# Fitting an antibody to a charged, helical surface

How does an antibody grip a surface where small nonpolar patches lie among charged side chains? It has to cover the patches while leaving each charge either a partner or access to water. That is the problem posed by this site on a predicted Zn-dependent hydrolase from Deinococcus.

Here is the target: MGAGRELPEDYADILGVCDRLRQAQLTNAQTRWGSCTAGGVIRLHWALARAPREVAAYVSLHEAAHLLELNHSPRYWAHVTCHMPDHARWRGWLREHGPGLGRL

And here is the starting antibody Fv: VH: EVQLVESGGGLVQPGGSLRLSCAASGFTLSKYPMSWVRQAPGKGLEWVSVIQRFDNTYYADSVKGRFTISRHNSKNTLYLQMNSLRAEDTAVYYCARLSLLPDVWGQGTTVTVSS VL: DIVMTQSPSFLSASVGDRVTITCRASQGISYNLAWYQQKPGKAPKLLIYAADALASGVPSRFSGSGSGTEFTLTISSLQPEDFATYYCQQFSSSGTYTFGQGTKLEIK

Backbone model:
Amino acid sequence: MGAGRELPEDYADILGVCDRLRQAQLTNAQTRWGSCTAGGVIRLHWALARAPREVAAYVSLHEAAHLLELNHSPRYWAHVTCHMPDHARWRGWLREHGPGLGRL
Amino acid sequence: EVQLVESGGGLVQPGGSLRLSCAASGFTLSKYPMSWVRQAPGKGLEWVSVIQRFDNTYYADSVKGRFTISRHNSKNTLYLQMNSLRAEDTAVYYCARLSLLPDVWGQGTTVTVSS
Amino acid sequence: DIVMTQSPSFLSASVGDRVTITCRASQGISYNLAWYQQKPGKAPKLLIYAADALASGVPSRFSGSGSGTEFTLTISSLQPEDFATYYCQQFSSSGTYTFGQGTKLEIK
């Protein structure tokens, strides 16, 4: 039940940036599964709780890496790939099955 | 004080089996990709295997089908089951948390495969 | 497996020299390359990740460059503590973490 908020904290710890994570929140945003603000607020779509745990982990890692790198630079993708080399699979899963989890 | 401590190395005959253990402290092992890396005497590093956060496993071609990586989450311990051992498997075996800042390595455990 | 090939395998140099070590991947790995330093009797230590990013505490005389299949580690002015063996390592989407064979850097 707390997995969606717990995962962003886990990945902030894994990436060594807990001090940059201000808050982890749930969202009902219509256009995205997750976000990370410059102020260190990570938001995950509540419907990710109905997805495979790897999908929620992927979105969490994707957003937590922004605490290190604001742009999708080579360094950003190095962090994502290092911890989840199959991240493209879970991005594809969201594209295919995401609409069925709830309104997005 | 993040630490990895390997154990279980020893002398074994070709065709034999051995199980290596790696006890982790100071972090939760199951949250990270965890690897075995070996180094034969006088040779370079050779990555052997990795287990990812959700139990996806990958193996070097040289050990695929013979070695199995696993972990026990409540014991915070990583394992390498080595079967059908060959002389070329002789090496110091390191447990490692790779490509992270910081990387973490154990001190290594020695496996000698000799008749 | 992705094969990582380093050049040279052995290098002799003096304190103050600039040295360059190269690493070639058998297939494209984007920027997913790390460099490690290993001194005798010690575990390796990460120097550079993502091809060009210095790890924390690594002196600025170390630098990395490259992408795709060709990568370079440069030490701009060798210090006595830099004599060691250096390894490149890939961590691409293959899921494997293959090392190069190593470059031993010795004092001339």
């Amino acid at each position: 039940m707390g997995a969606g908020r717990e995962l962003p904290e886990d990945y902030a710890d894994i990436l060594g940036v807990c001090d940059r994570l201000r808050q982890a929140q749930l969202t009902n945003a219509q256009t995205r599964w997750g976000s990370c603000t410059a102020g260190g607020v990570i938001r995950l779509h509540w419907a990710l709780a109905r997805a495979p745990r790897e999908v929620a982990a992927y979105v969490s890692l994707h957003e937590a890496a922004h605490l290190l790198e604001l742009n999708h630079s080579p360094r950003y993708w190095a962090h994502v790939t290092c911890h989840m080399p199959d991240h493209a699979r879970w991005r594809g899963w969201l594209r295919e099955h995401g609409p069925g989890l709830g309104r997005l | 004080e993040v630490q990895l401590v390997e154990s279980g190395g020893g002398l074994v005959q070709p065709g034999g089996s051995l199980r290596l253990s790696c006890a982790a402290s100071g972090f939760t092992l199951s949250k990270y990709p965890m690897s075995w890396v070996r180094q034969a005497p006088g040779k370079g590093l050779e990555w052997v295997s990795v287990i990812q956060r959700f139990d996806n496993t990958y193996y070097a071609d040289s050990v695929k089908g013979r070695f199995t990586i696993s972990r026990h989450n409540s014991k915070n311990t990583l394992y390498l089951q080595m079967n059908s051992l060959r002389a070329e498997d002789t090496a110091v075996y390191y447990c490692a948390r790779l490509s992270l800042l910081p990387d973490v390595w154990g001190q290594g455990t020695t496996v000698t495969v000799s008749s | 497996d992705i094969v990582m090939t380093q050049s040279p395998s052995f290098l002799s140099a003096s304190v103050g020299d600039r040295v360059t070590i190269t690493c070639r991947a058998s297939q494209g790995i984007s920027y997913n390359l790390a460099w490690y330093q290993q001194k005798p009797g010690k575990a390796p230590k990460l120097l550079i990740y993502a091809a060009d990013a210095l790890a924390s505490g690594v002196p600025s005389r170390f630098s990395g460059s490259g992408s795709g299949t060709e990568f370079t580690l440069t030490i701009s002015s060798l210090q006595p503590e830099d004599f060691a063996t250096y390894y490149c390592q890939q961590f691409s989407s293959s899921g494997t973490y293959t090392f190069g064979q190593g470059t031993k850097l010795e004092i001339k």

Every structure is modeled, and every verdict on binding is a prediction from the modeled interface, not a measurement. Numbering is sequential along each chain, and antibody residues are marked heavy or light.

At the outset, the heavy chain meets the target around Asp10, Ala57 and His83, while the light chain lies along the helix from Pro74 to Cys82. We compare each design with the template, the best so far.

## 1. Heavy R53I + L100H

Heavy R53I + L100H ranks lower than the start. Isoleucine gives up arginine's salt bridge to target Asp10 and hydrogen bond to Tyr11. Histidine meets target Leu15 and His79, where leucine met Cys82 and His83. Either substitution could be responsible.

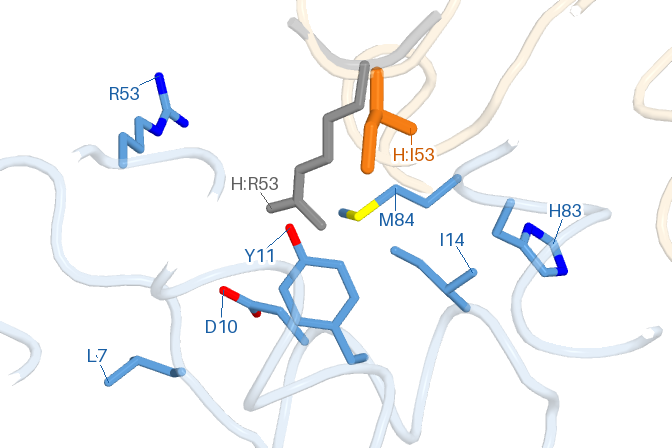
Heavy R53I, old side chain gray and new orange, with target residues including Asp10, Tyr11 and His83 in blue. Only one of the repeated predictions is pictured each time, with dashes for its possible hydrogen bonds; the text follows the consensus of the predictions, so the two can differ.

## 2. Heavy N56R + light S92M

With heavy N56R + light S92M, the antibody is far less likely to bind, by the model. The original residues only graze the target, heavy Asn56 at Asp86 and light Ser92 at Thr81 and Pro85. No reliable complex emerges to explain the drop.

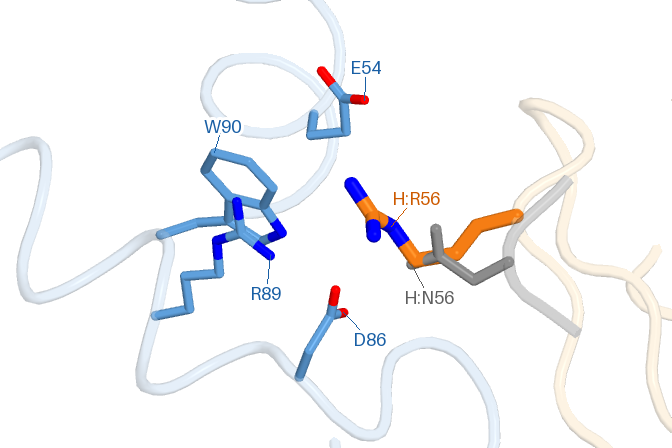
Heavy N56R with target Glu54, Asp86, Arg89 and Trp90.

## 3. Heavy Q52Y

Heavy Q52Y is predicted to bind better. Glutamine rests against target Pro85; tyrosine covers both Pro85 and His83, and heavy Phe54 picks up target Met84. A broad aromatic face plausibly suits the proline and histidine rings. This becomes the template.

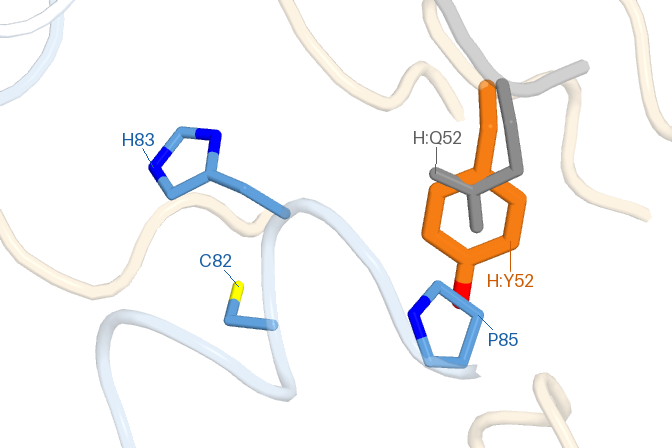
Heavy Q52Y with target Cys82, His83 and Pro85.

## 4. Heavy Y32K + light Y49F

Heavy Y32K + light Y49F underperforms in silico. Lysine keeps target Ile14 and adds a salt bridge to Asp13, while the light-chain ring shifts from target Arg75 to Ala78, His79 and Cys82. Packing lost elsewhere, including heavy Leu100 against target Cys82, may outweigh the new charge pair.

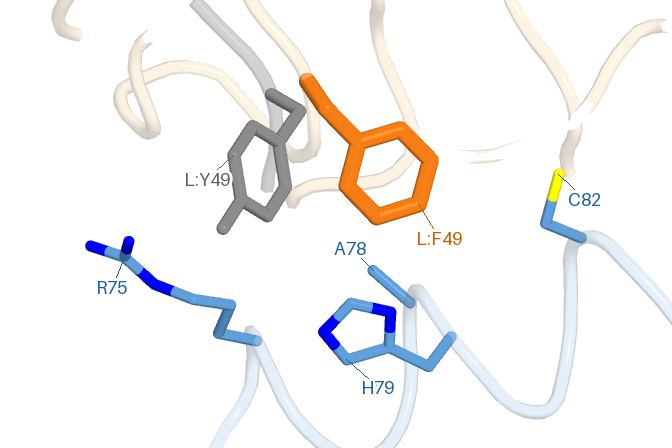
Light Y49F with target Arg75, Ala78, His79 and Cys82.

## 5. Heavy R53G + S99Q

Heavy R53G + S99Q is expected to reduce affinity. Glutamine settles against target His83, which serine only brushes, but glycine forfeits the salt bridge to target Asp10. That looks like a poor trade, although we cannot separate the effects.

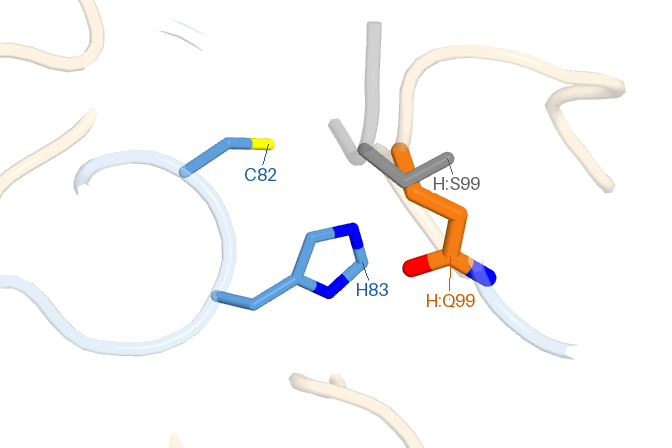
Heavy S99Q beside target Cys82 and His83.

## 6. Light Y49N

On its own, light Y49N ranks lower. Tyrosine lies against target Arg75, whereas asparagine finds no lasting contact, and light Ala50 and Ala53 lose that arginine too. The ring seems to support the surrounding patch.

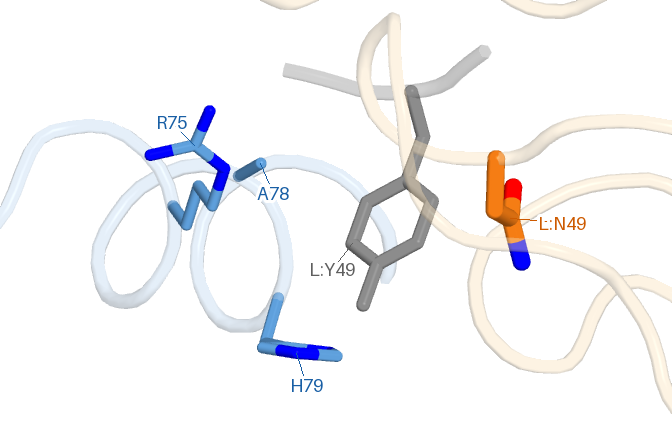
Light Y49N beside target Arg75, Ala78 and His79.

## 7. Heavy Y52N

Heavy Y52N is predicted to bind much worse. Asparagine, probably too short, loses target His83 and Pro85. Nearby, heavy Arg53 swaps target Asp10 for Glu6 and approaches the like charge of target Arg53.

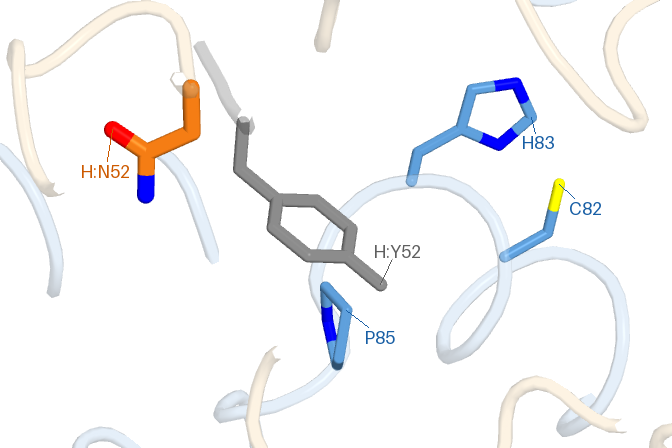
Heavy Y52N with target Cys82, His83 and Pro85.

## 8. Heavy Y52N + light G95H

Now take heavy Y52N + light G95H, which ranks far below the template. Histidine lies against target Pro85 and Asp86, where glycine hardly reaches Pro85. But the heavy tyrosine's contacts are again missing, and the addition apparently cannot replace them.

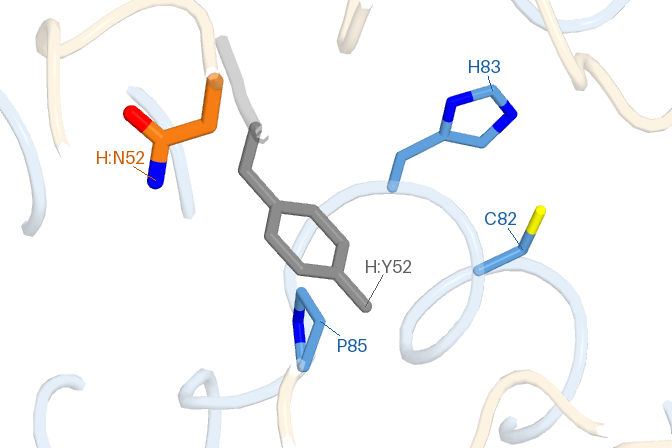
Heavy Y52N in the paired design, with target Cys82, His83 and Pro85.

## 9. Heavy Y32I

Heavy Y32I leaves predicted binding about the same. Isoleucine contacts target Ile14 as tyrosine does, suggesting that nonpolar bulk is enough here. The template keeps its tyrosine.

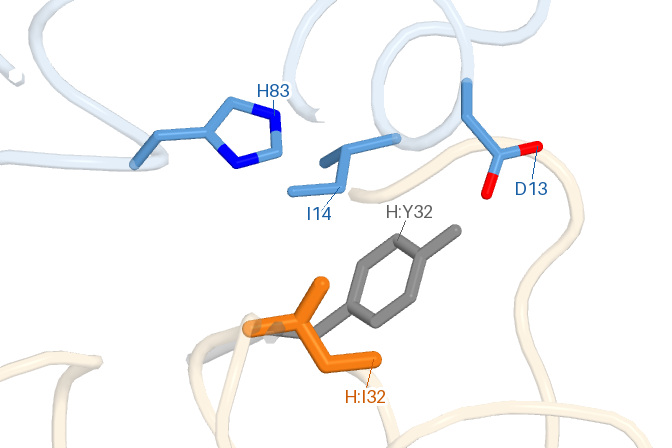
Heavy Y32I with target Asp13, Ile14 and His83.

## 10. Heavy F54E + light S92Y

Heavy F54E + light S92Y underperforms badly in silico and yields no dependable bound structure. Heavy Phe54 normally lies across target Arg53, Glu54, Ala57 and Met84, where a carboxylate might be repelled or costly to bury. Tyrosine might also crowd target Thr81 and Pro85, which light Ser92 skims.

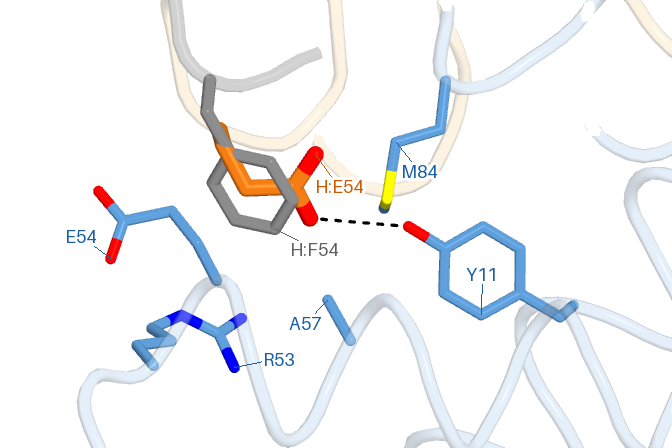
Heavy F54E with target Tyr11, Arg53, Glu54, Ala57 and Met84.

## 11. Heavy P33Y + light F91L

For heavy P33Y + light F91L, the model makes binding much less likely. Tyrosine retains proline's contact with target His83, while leucine keeps target Cys82 but loses Ala78. Thinner packing may matter, as may removing proline's restraint on its loop.

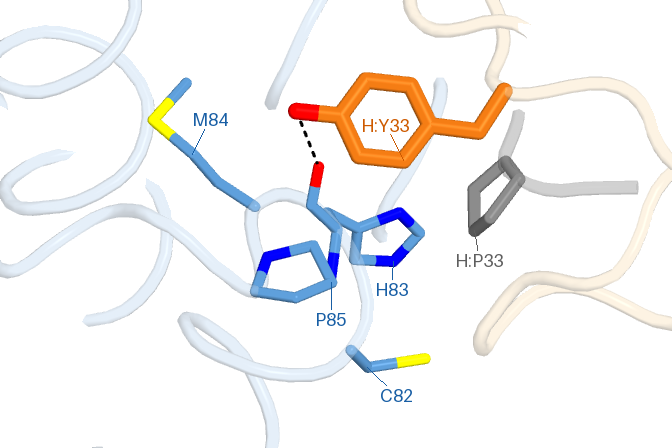
Heavy P33Y beside target Cys82 through Pro85.

## 12. Heavy K31W + light S30G

Heavy K31W + light S30G outperforms the template in silico. Tryptophan sacrifices lysine's salt bridge to target Asp10, but keeps the packing on Asp10 and Ile14 and spreads onto Arg5, Glu6 and Tyr11. Heavy Arg53 moves its salt bridge from target Asp10 to Glu6.

Light position 30 makes no lasting contact either way, so the broad indole is the likelier cause, though it is never tested alone. Both substitutions carry forward.

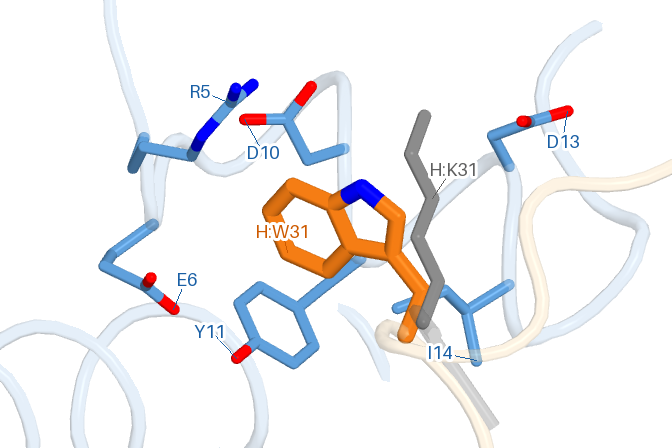
Heavy K31W with target Arg5, Glu6, Asp10, Tyr11 and Ile14.

## 13. Heavy L100F + light F91L

Heavy L100F + light F91L is expected to reduce affinity sharply. The new heavy phenylalanine keeps target Ala78 and Cys82 but loses His79. The light leucine loses target Ala78 and only brushes Thr81 and Cys82. Exchanging these side chains preserves hydrophobicity, so shape seems to matter.

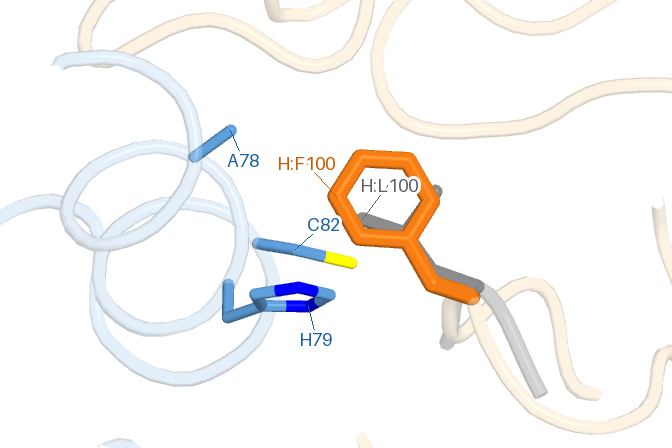
Heavy L100F beside target Ala78, His79 and Cys82.

## 14. Heavy Y52G + light S93Q

With heavy Y52G + light S93Q, the design ranks far lower and cannot be placed reliably. Glycine removes the ring covering target His83 and Pro85, which echoes the asparagine result. Replacing light Ser93, near target Thr81 and Pro85, may also contribute.

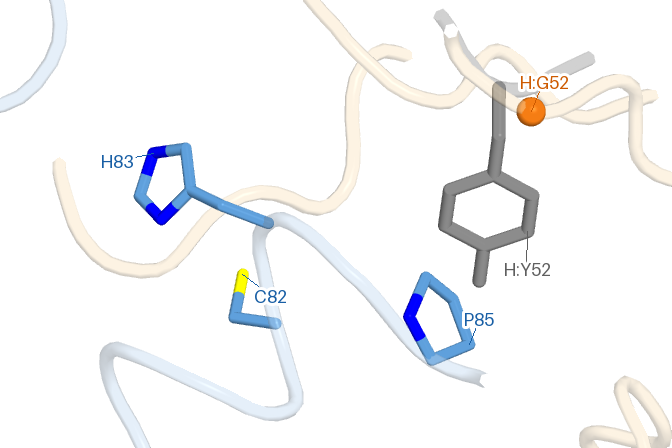
Heavy Y52G with target Cys82, His83 and Pro85.

## 15. Heavy F54Y + light A53W

Heavy F54Y + light A53W is predicted to bind far worse. Tyrosine gains a hydrogen bond to target Glu6 but loses Met84, and tryptophan reaches target His79 as well as Arg75. Meanwhile, heavy Trp31 loses target Glu6, Asp10 and Tyr11. The local gains may come at the expense of the wider fit.

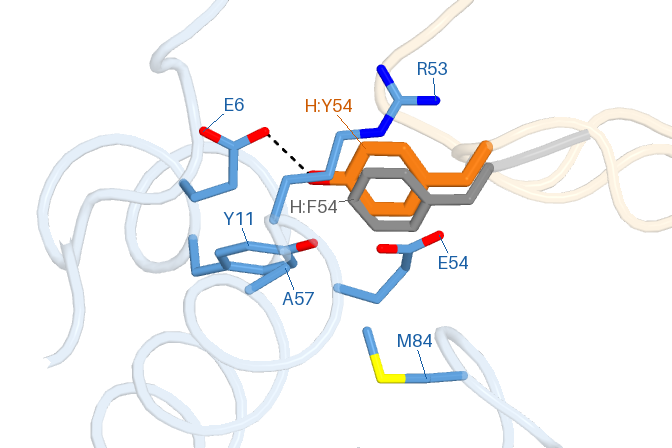
Heavy F54Y with target Glu6, Arg53, Glu54, Ala57 and Met84.

## 16. Heavy P102R + light Y97W

Heavy P102R + light Y97W is expected to enhance affinity. Where proline has no stable contact, arginine hydrogen-bonds to the backbone of target Asp13 and Ile14 and lies along Leu15 and Gly16. Its long reach and hydrogen-bond donors suit backbone carbonyls.

Tryptophan firms up a marginal contact with target Cys82, and light Tyr49 gains packing on target Arg75 and Ala78. Either substitution may help, and both enter the template.

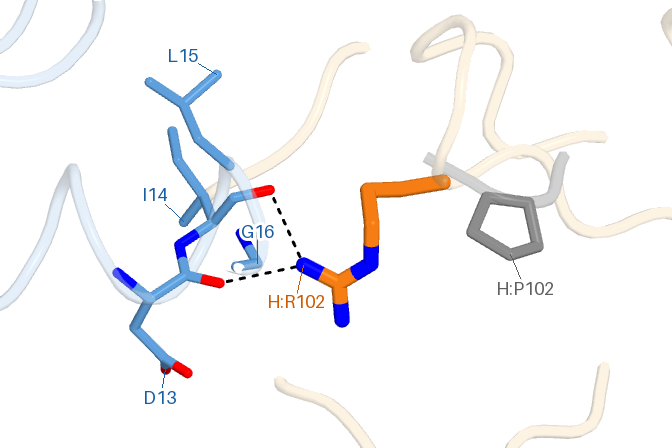
Heavy P102R beside target Asp13 through Gly16.

## 17. Heavy F54L

Heavy F54L ranks about level with the template. Leucine loses target Glu6 but still covers Arg53, Glu54 and Ala57, so aromaticity appears dispensable here. The template keeps phenylalanine.

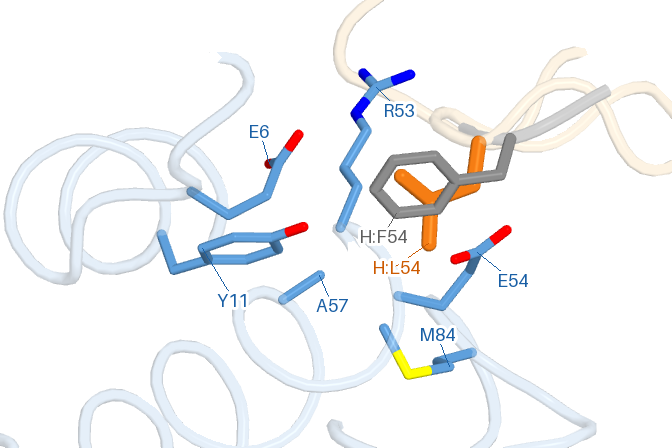
Heavy F54L with target Glu6, Arg53, Glu54 and Ala57.

## What this target wants

The best design carries heavy K31W + Q52Y + P102R and light S30G + Y97W. It ranks far higher than the start, with a confidently modeled interface.

Here is its sequence: VH: EVQLVESGGGLVQPGGSLRLSCAASGFTLSWYPMSWVRQAPGKGLEWVSVIYRFDNTYYADSVKGRFTISRHNSKNTLYLQMNSLRAEDTAVYYCARLSLLRDVWGQGTTVTVSS VL: DIVMTQSPSFLSASVGDRVTITCRASQGIGYNLAWYQQKPGKAPKLLIYAADALASGVPSRFSGSGSGTEFTLTISSLQPEDFATYYCQQFSSSGTWTFGQGTKLEIK

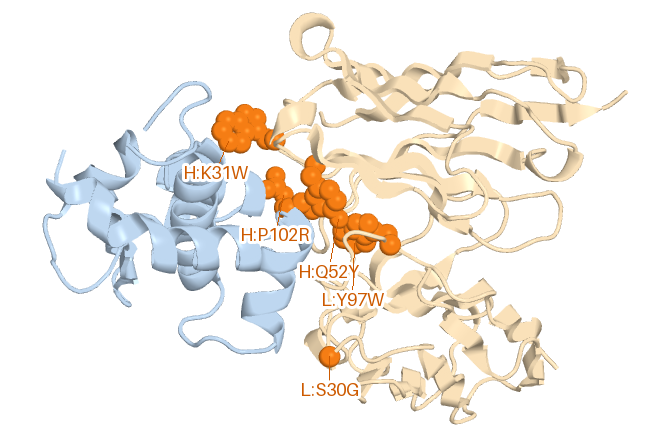
The final complex, target pale blue and antibody pale orange, with side chains that differ from the start as orange spheres.

The predictions favor tyrosine at heavy 52, over target His83 and Pro85, and single substitutions make this the clearest lesson. From paired substitutions, they favor tryptophan at heavy 31 across the target's amino-terminal region, arginine at heavy 102 reaching the backbone of target Asp13 and Ile14, and tryptophan at light 97 against target Cys82.

Along the target helix from Arg75 to Cys82, they favor keeping light Tyr49 and, less directly, light Phe91 and heavy Leu100. Heavy Arg53 seems best left paired with a target carboxylate. Heavy 32 and 54 appear to want nonpolar bulk, with isoleucine and leucine respectively serving about as well as the rings.

The predictions argue against small replacements at heavy 52 or light 49 and, more tentatively, against charge at heavy 32 or 54 and bulk at light 92. They also warn against adding a salt bridge or hydrogen bond at the cost of the packing around it.